A nanobody against a bacterial DUF3223 domain-containing protein

Target, a DUF3223 domain-containing protein or one domain of it: MARGRPVILKTRSFDKKGDASKYFAEMLNRYRPGETVSEEDALDLASLLERHPESVEKIGDGIHHFEVQAADYATQCFRVVRLDGTWDKFSYHTCISTEPALVD

Starting nanobody (VHH): EVQLVESGGGLVQPGGSLRLSCAASGFTISSYSMSWVRQAPGKGLEWIGTINLIGMIYYNPSLKSLVTISRDNSKNTLYLQMNSLRAEDTATYYCAASTALVAVRSIEYLDYWGQGTTVTVSS

The predicted pose of the binder on its target:
Amino acid sequence: MARGRPVILKTRSFDKKGDASKYFAEMLNRYRPGETVSEEDALDLASLLERHPESVEKIGDGIHHFEVQAADYATQCFRVVRLDGTWDKFSYHTCISTEPALVD
Amino acid sequence: EVQLVESGGGLVQPGGSLRLSCAASGFTISSYSMSWVRQAPGKGLEWIGTINLIGMIYYNPSLKSLVTISRDNSKNTLYLQMNSLRAEDTATYYCAASTALVAVRSIEYLDYWGQGTTVTVSS
Repeated sequence: MARGRPVILKTRSFDKKGDASKYFAEMLNRYRPGETVSEEDALDLASLLERHPESVEKIGDGIHHFEVQAADYATQCFRVVRLDGTWDKFSYHTCISTEPALVD
Repeated sequence: EVQLVESGGGLVQPGGSLRLSCAASGFTISSYSMSWVRQAPGKGLEWIGTINLIGMIYYNPSLKSLVTISRDNSKNTLYLQMNSLRAEDTATYYCAASTALVAVRSIEYLDYWGQGTTVTVSS
């Protein structure tokens, strides 16, 4: 069996995808809907969001901060708040499962 | 006191290359999103690219093949490498900083600006 692939972010690295999933699940659970994510956690989220297949669209002109919002079935998720005040939600699972493309 | 000082501008022939520097003082560049912006004579501001505080780099798609942004945190200095210069690249080049977590292609959210360094591309 090939070993699990690492998740390498600018801010930190994980040996395998399961480790990254646990880290961000625990991060999310430290917040309630409506709360703003701390500056320290936001660095990890910004680095993670770059992996998202729609990262360009979700980041827009830039990231102001992150929040936690309510989601379906009494769950919650992260949302990115852009510099122009607009926002979008995103799945950290999607960010982790997507392999980054090679760049020049 | 926050200061950004661009240098390295000058006269260069078409097809040439030039590396601009932006020395920062009064703050640490790795704590900010740093951008290069240019203004050709008689024209508006044109965003060139941004390196954010976590090291991700974004470029204006129309300039991506011509420019490279880098930084040296130990020297607190931002760089812009420009290649294959043309007369249309004649401009004043500014570096600028934003307190945003990530800044991409947005000029209106740049909080601190340098005075600029002039690049003239002429035969």

The target site combines a helical face, including E39, A42, L43, A46 and E50, with the segment from I59 to F66 and the loop residues K10 and L83. The nanobody's CDR2 lies against the helical face, while its CDR3 forms backbone hydrogen bonds with target D61 and I63. Numbering is sequential along each chain and follows no antibody scheme.

All structures and binding effects here are computed, and experiments might show something different. Each mutant of the binder is compared with the reference, the best design so far.

1. L101G reduces predicted binding. In CDR3, the leucine rests against target A42, A46, I63 and F66 and pairs its backbone with that of I63. With glycine, the binder cannot be placed reliably. Losing the nonpolar side chain and loosening the loop are both plausible causes.

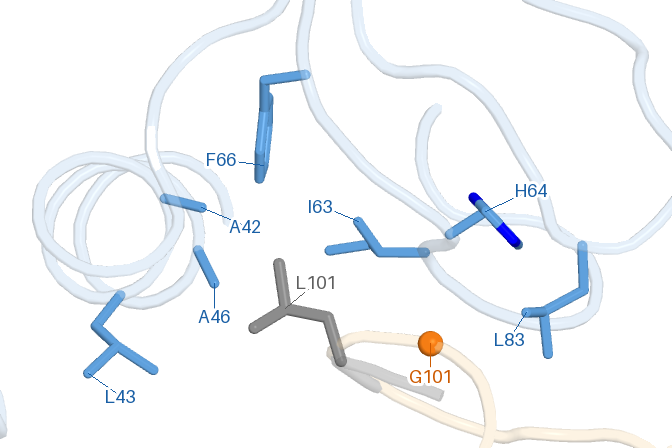
L101G near target A42, A46, I63 and F66, with the old side chain gray, the new residue orange and target residues blue. Dashes in these pictures mark polar contacts in a single prediction; the text follows the consensus of the predictions, so the two can differ.

2. M56S outperforms the starting design in silico and becomes the reference. The CDR2 methionine lies against target K10 and E50, whereas serine hydrogen-bonds to E50. A small hydroxyl side chain seems to suit this charged patch better, even though binder I54 loses contact with target S47.

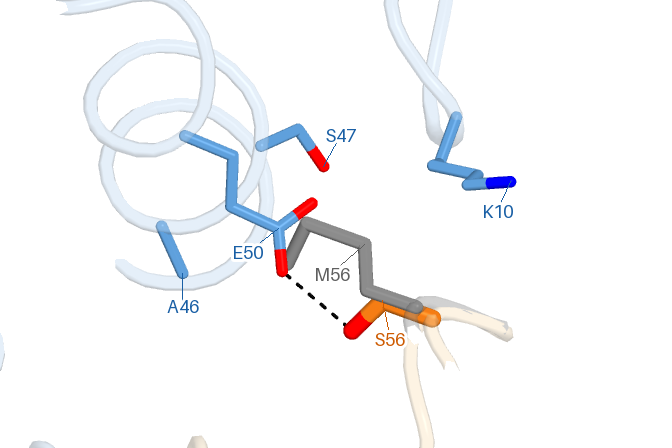
M56S beside target K10, S47 and E50.

3. With S106L, the modelled interaction gets weaker. The CDR3 serine only grazes target D61 and L83, while leucine presses against both. The added contact may come at the cost of shielding the aspartate's charge from water.

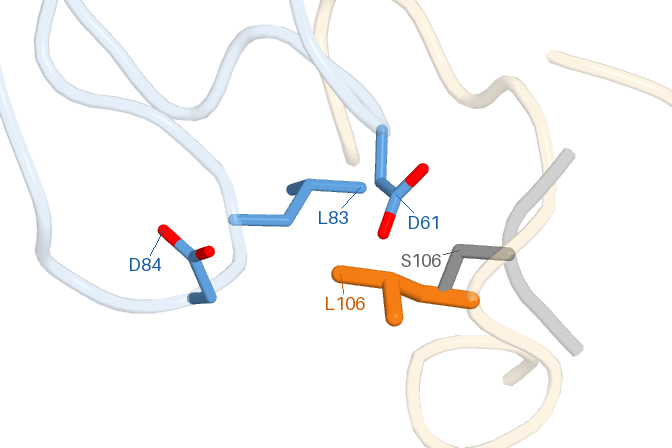
S106L with target D61, L83 and D84.

4. R105Q leaves predicted binding about the same, and arginine stays. Although this CDR3 residue forms a salt bridge with target D61 in the starting model, both arginine and glutamine merely brush D61 in this comparison. The bridge therefore appears to be a marginal one.

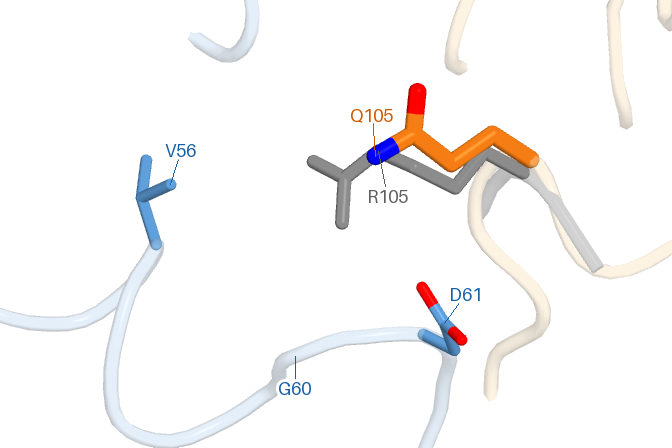
R105Q near target G60 and D61.

5. L53R is predicted to bind more tightly and is carried forward. In CDR2, leucine touches target L43, while arginine reaches target E39 and forms a salt bridge. The gain probably comes from supplying a partner for this acidic residue beside the helix's nonpolar patch.

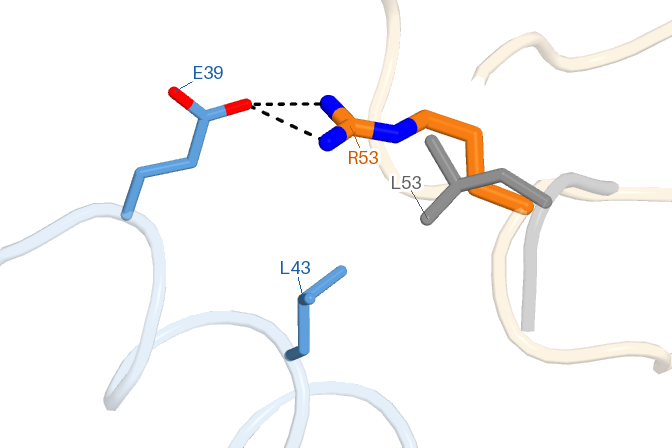
L53R with target E39 and L43.

6. L101F and V102M together improve predicted binding, and both enter the reference. Phenylalanine keeps contact with target A42 and I63, trades H64 and F66 for E39 and L43, and gives up the backbone bond to I63. Methionine retains its own backbone bond to target I63 and adds contact with A46. Elsewhere, binder S56 gains a hydrogen bond to target K10, binder I54 shifts from target L43 to S47, and binder K64 forms a salt bridge with target D104, while the bridge from binder R105 to target D61 is lost. Fuller coverage of the helix may explain the gain, but neither substitution can be credited alone.

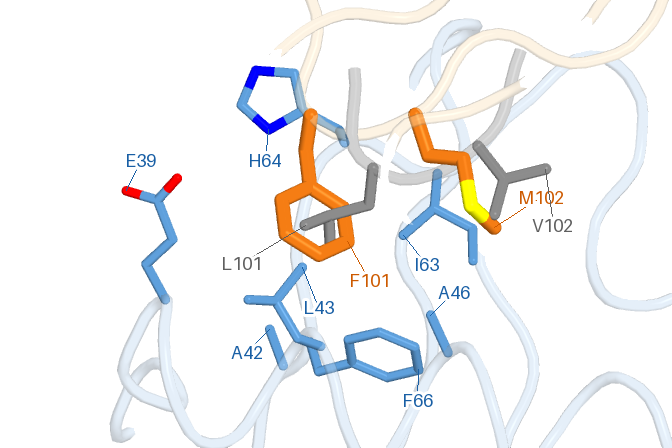
L101F and V102M among target E39, A42, L43, A46 and I63.

7. Combining S56M with M102T has a strongly negative predicted effect. Methionine at 56 still touches target K10 and E50 but lacks serine's hydrogen bonds to them. Threonine at 102 adds a hydrogen bond to the backbone of target I63 but loses the packing against A46 and I63. Binder V104 also loses contact with target I59 and G62. Either substitution, or both, could be responsible.

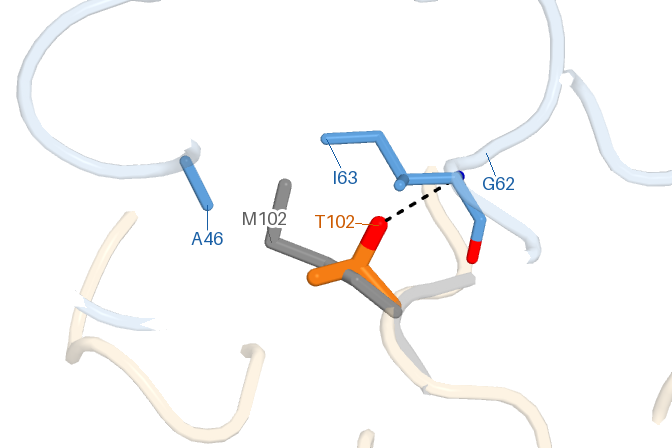
M102T beside target A46, G62 and I63.

8. The mutant carrying R53L and F101I underperforms by a wide margin in silico. Leucine keeps contact with target L43 but cannot form the salt bridge to E39. Isoleucine leaves the helix, resting on target I63 and F66 with a backbone bond to I63, and contacts shift around binder I54, M102 and V104. The missing charge pair is a plausible cause, though this mutant alone cannot separate the substitutions.

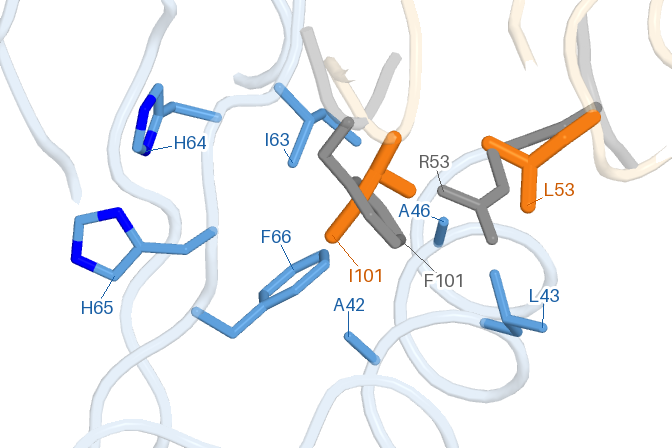
R53L and F101I with target A42, L43, I63 and F66.

9. F101I alone leaves predicted binding essentially unchanged, so phenylalanine remains. Isoleucine loses target E39 but touches A42, L43, I63 and H64, and makes a backbone bond to I63. Either bulky nonpolar side chain seems to serve. The shifts around binder I54, M102 and V104 recur without a net penalty, which points to R53L as the main liability in the preceding mutant.

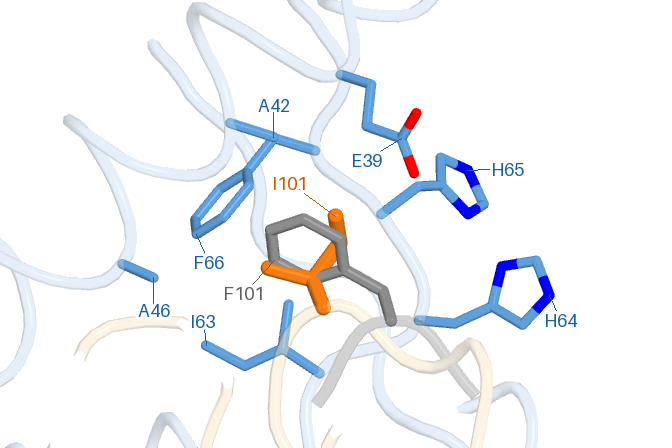
F101I among target E39, A42, I63 and H64.

10. With V104N, the modelled interaction gets stronger, and this mutant becomes the reference. In CDR3, valine lies against target I59, D61 and G62. Asparagine keeps the backbone bond to D61 but packs only against G62. A polar amide may be more comfortable beside this acidic loop, although the contacts themselves do not explain the gain.

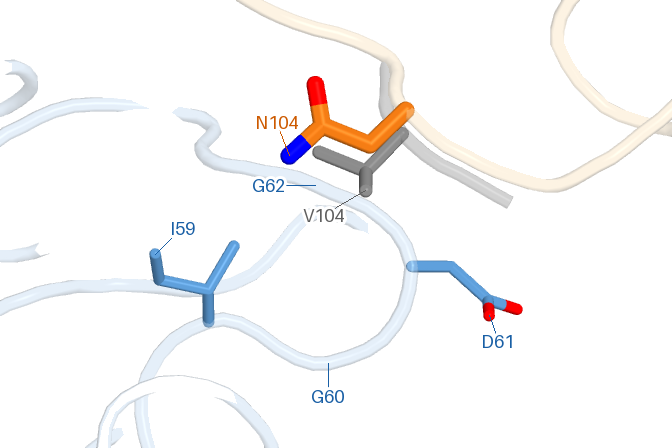
V104N along target I59, G60, D61 and G62.

11. F101G sharply reduces predicted binding. The ring spans target E39, A42, L43 and I63, whereas glycine holds no lasting contact. Like L101G, this suggests that the position needs a substantial side chain between the target's helix and loop.

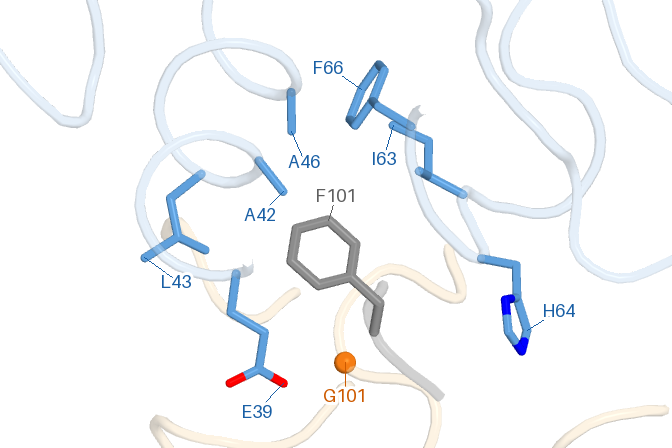
F101G with target E39, A42, L43 and I63.

12. M102F is predicted to bind much more weakly. Like methionine, phenylalanine touches target A46 and I63 and keeps the backbone bond, while binder R53 loses contact with target L43. So small a change in contacts hardly explains so large an effect. The rigid ring may fit poorly where a flexible chain can adapt.

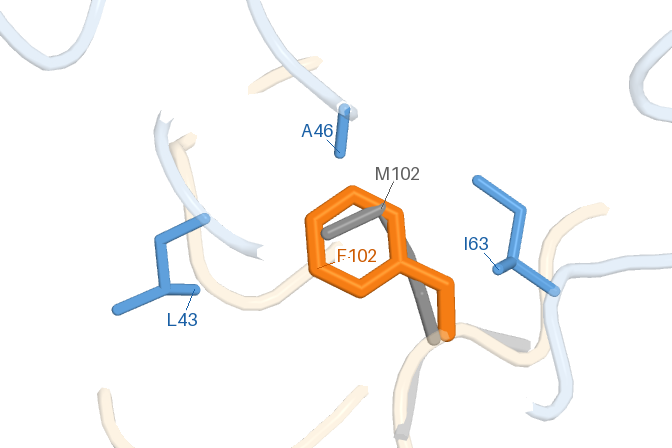
M102F beside target L43, A46 and I63.

13. For M102E, the predicted effect is large and negative. The mutant has no dependable bound arrangement, so its contacts cannot be described. In methionine's place against target A46 and I63, a carboxylate would probably lose hydration and might be repelled by nearby target E50.

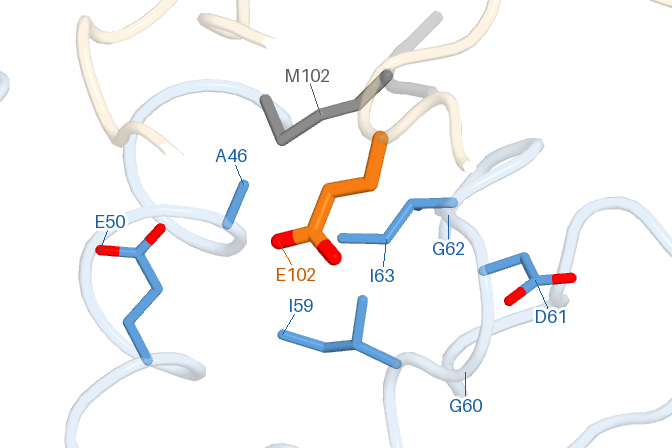
M102E laid onto the reference pose, with target A46, E50, D61 and I63.

14. R53W greatly underperforms the reference in silico. Tryptophan lies against target L43 and A46 but forfeits the salt bridge to E39. Binder F101 also exchanges target E39 for A46, and binder S56 loses its hydrogen bond to target K10. Taken with the leucine results, this suggests that nonpolar contact cannot replace the charge pair.

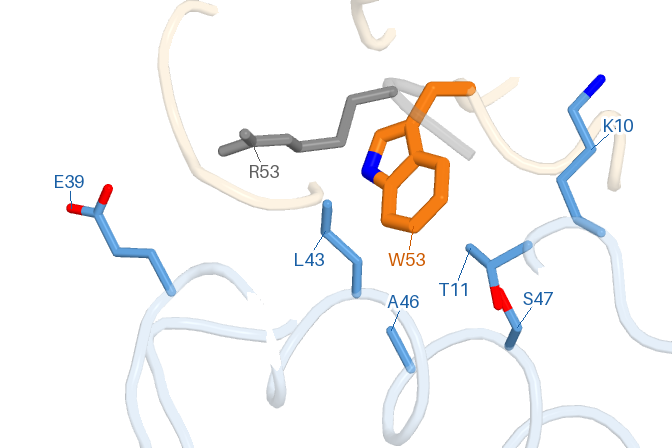
R53W near target E39, L43 and A46.

15. With I54D and Y109W together, the modelled interaction gets far weaker. In the reference, binder I54 sits against target T11, A46 and S47, and binder Y109 in CDR3 rests on target L83. The mutant cannot be positioned with confidence. Burying an aspartate against the helix could be costly, but the larger ring may also contribute.

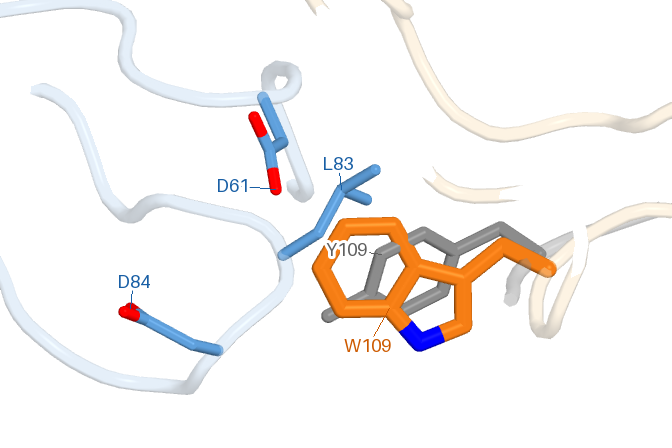
Y109W laid onto the reference pose, with target D61, L83 and D84.

16. M102T alone greatly reduces predicted binding. Threonine again keeps the backbone pairing with target I63 and adds a hydrogen bond to that backbone, but loses methionine's packing against A46 and I63. The bond from binder S56 to target K10 also disappears. The new polar contact apparently cannot repay these losses, and M102T may be enough to explain mutant 7.

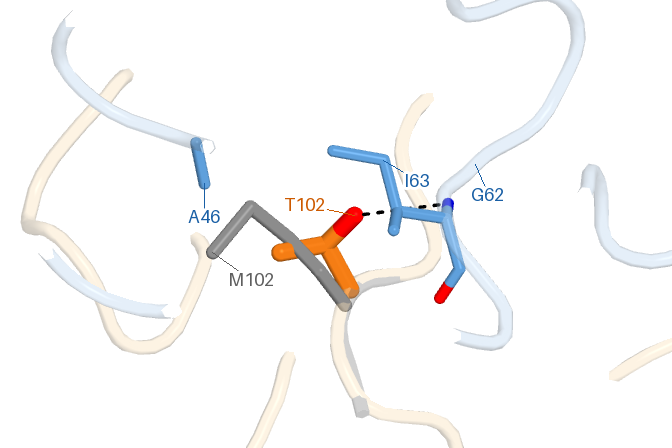
M102T with target A46, G62 and I63.

17. Y109V performs about as well as the reference in silico and is not adopted. Valine preserves tyrosine's contact with target L83, though binder S106 loses contact with target D61. An aromatic ring seems unnecessary here.

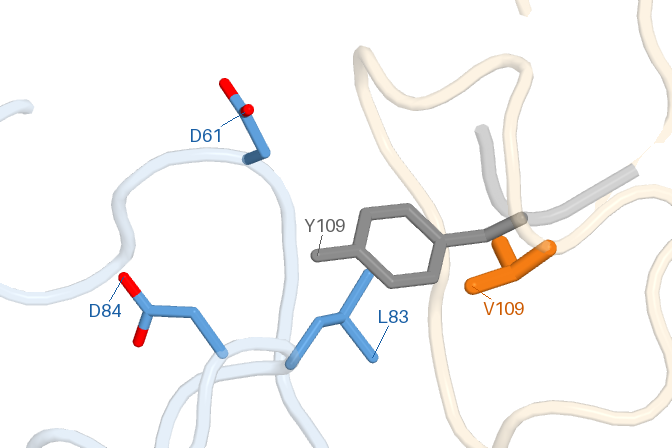
Y109V near target D61, L83 and D84.

18. The predicted effect of R105K is roughly neutral, and arginine is retained. Both residues hydrogen-bond to target D61 from backbone to backbone, and lysine also rests against it. Together with R105Q, this suggests some freedom among long polar side chains.

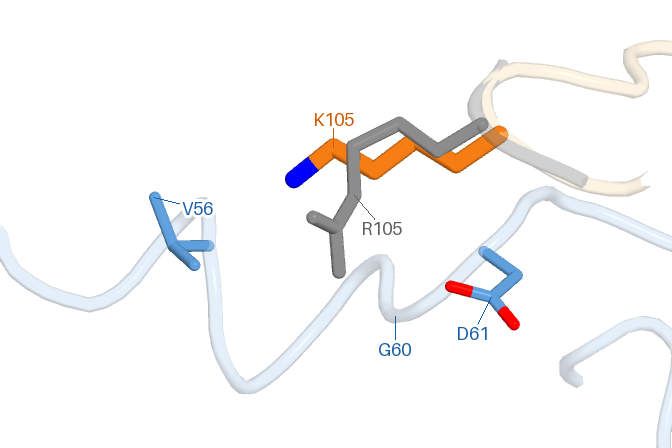
R105K beside target G60 and D61.

19. F101G combined with M102F is predicted to bind far more weakly. Glycine gives up the ring's packing and only skims target I63 and H64. The phenylalanine at 102 keeps methionine's contacts and spreads onto target A42 and L43, and binder I54 also gains contact with target L43. Both substitutions are unfavorable separately, and moving the ring one position along evidently does not compensate.

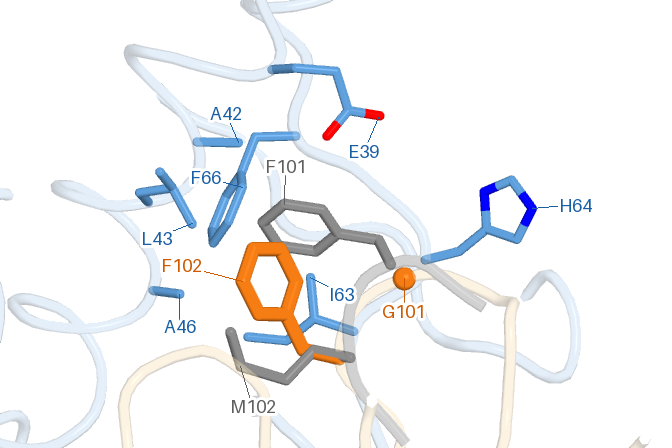
F101G and M102F among target A42, L43, A46, I63 and H64.

The best design overall is mutant 10, which carries L53R, M56S, L101F, V102M and V104N. It is predicted to bind far more tightly than the starting nanobody, and its interface is modelled with confidence.

Final sequence: EVQLVESGGGLVQPGGSLRLSCAASGFTISSYSMSWVRQAPGKGLEWIGTINRIGSIYYNPSLKSLVTISRDNSKNTLYLQMNSLRAEDTATYYCAASTAFMANRSIEYLDYWGQGTTVTVSS

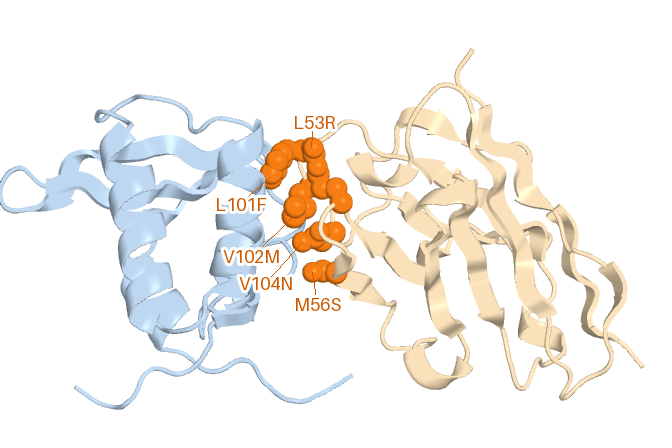
The whole final complex, with the target pale blue, the binder pale orange and side chains that differ from the start as orange spheres.

Against this target, the predictions favor a nonpolar center at binder positions 101 and 102, covering target A42, L43, A46 and I63. Position 101 needs bulk, with phenylalanine and isoleucine about equal. Position 102 is more selective, preferring flexible methionine to phenylalanine, threonine or glutamate.

Around this center, the models favor polar partners: arginine at 53 for target E39, serine at 56 for target K10 and E50, and asparagine at 104 beside the target loop. Backbone hydrogen bonds tie binder 102 to target I63, and binder 104 and 105 to target D61. Binder I54 lies on the helix and binder Y58 hydrogen-bonds to target E50, though neither is tested alone. Positions 105 and 109 tolerate the single substitutions tried.

The predictions argue against glycine at 101, leucine or tryptophan at 53, leucine at 106, and the pairing of aspartate at 54 with tryptophan at 109. They favor matching each side chain to the shape and polarity of its patch over simply adding contact.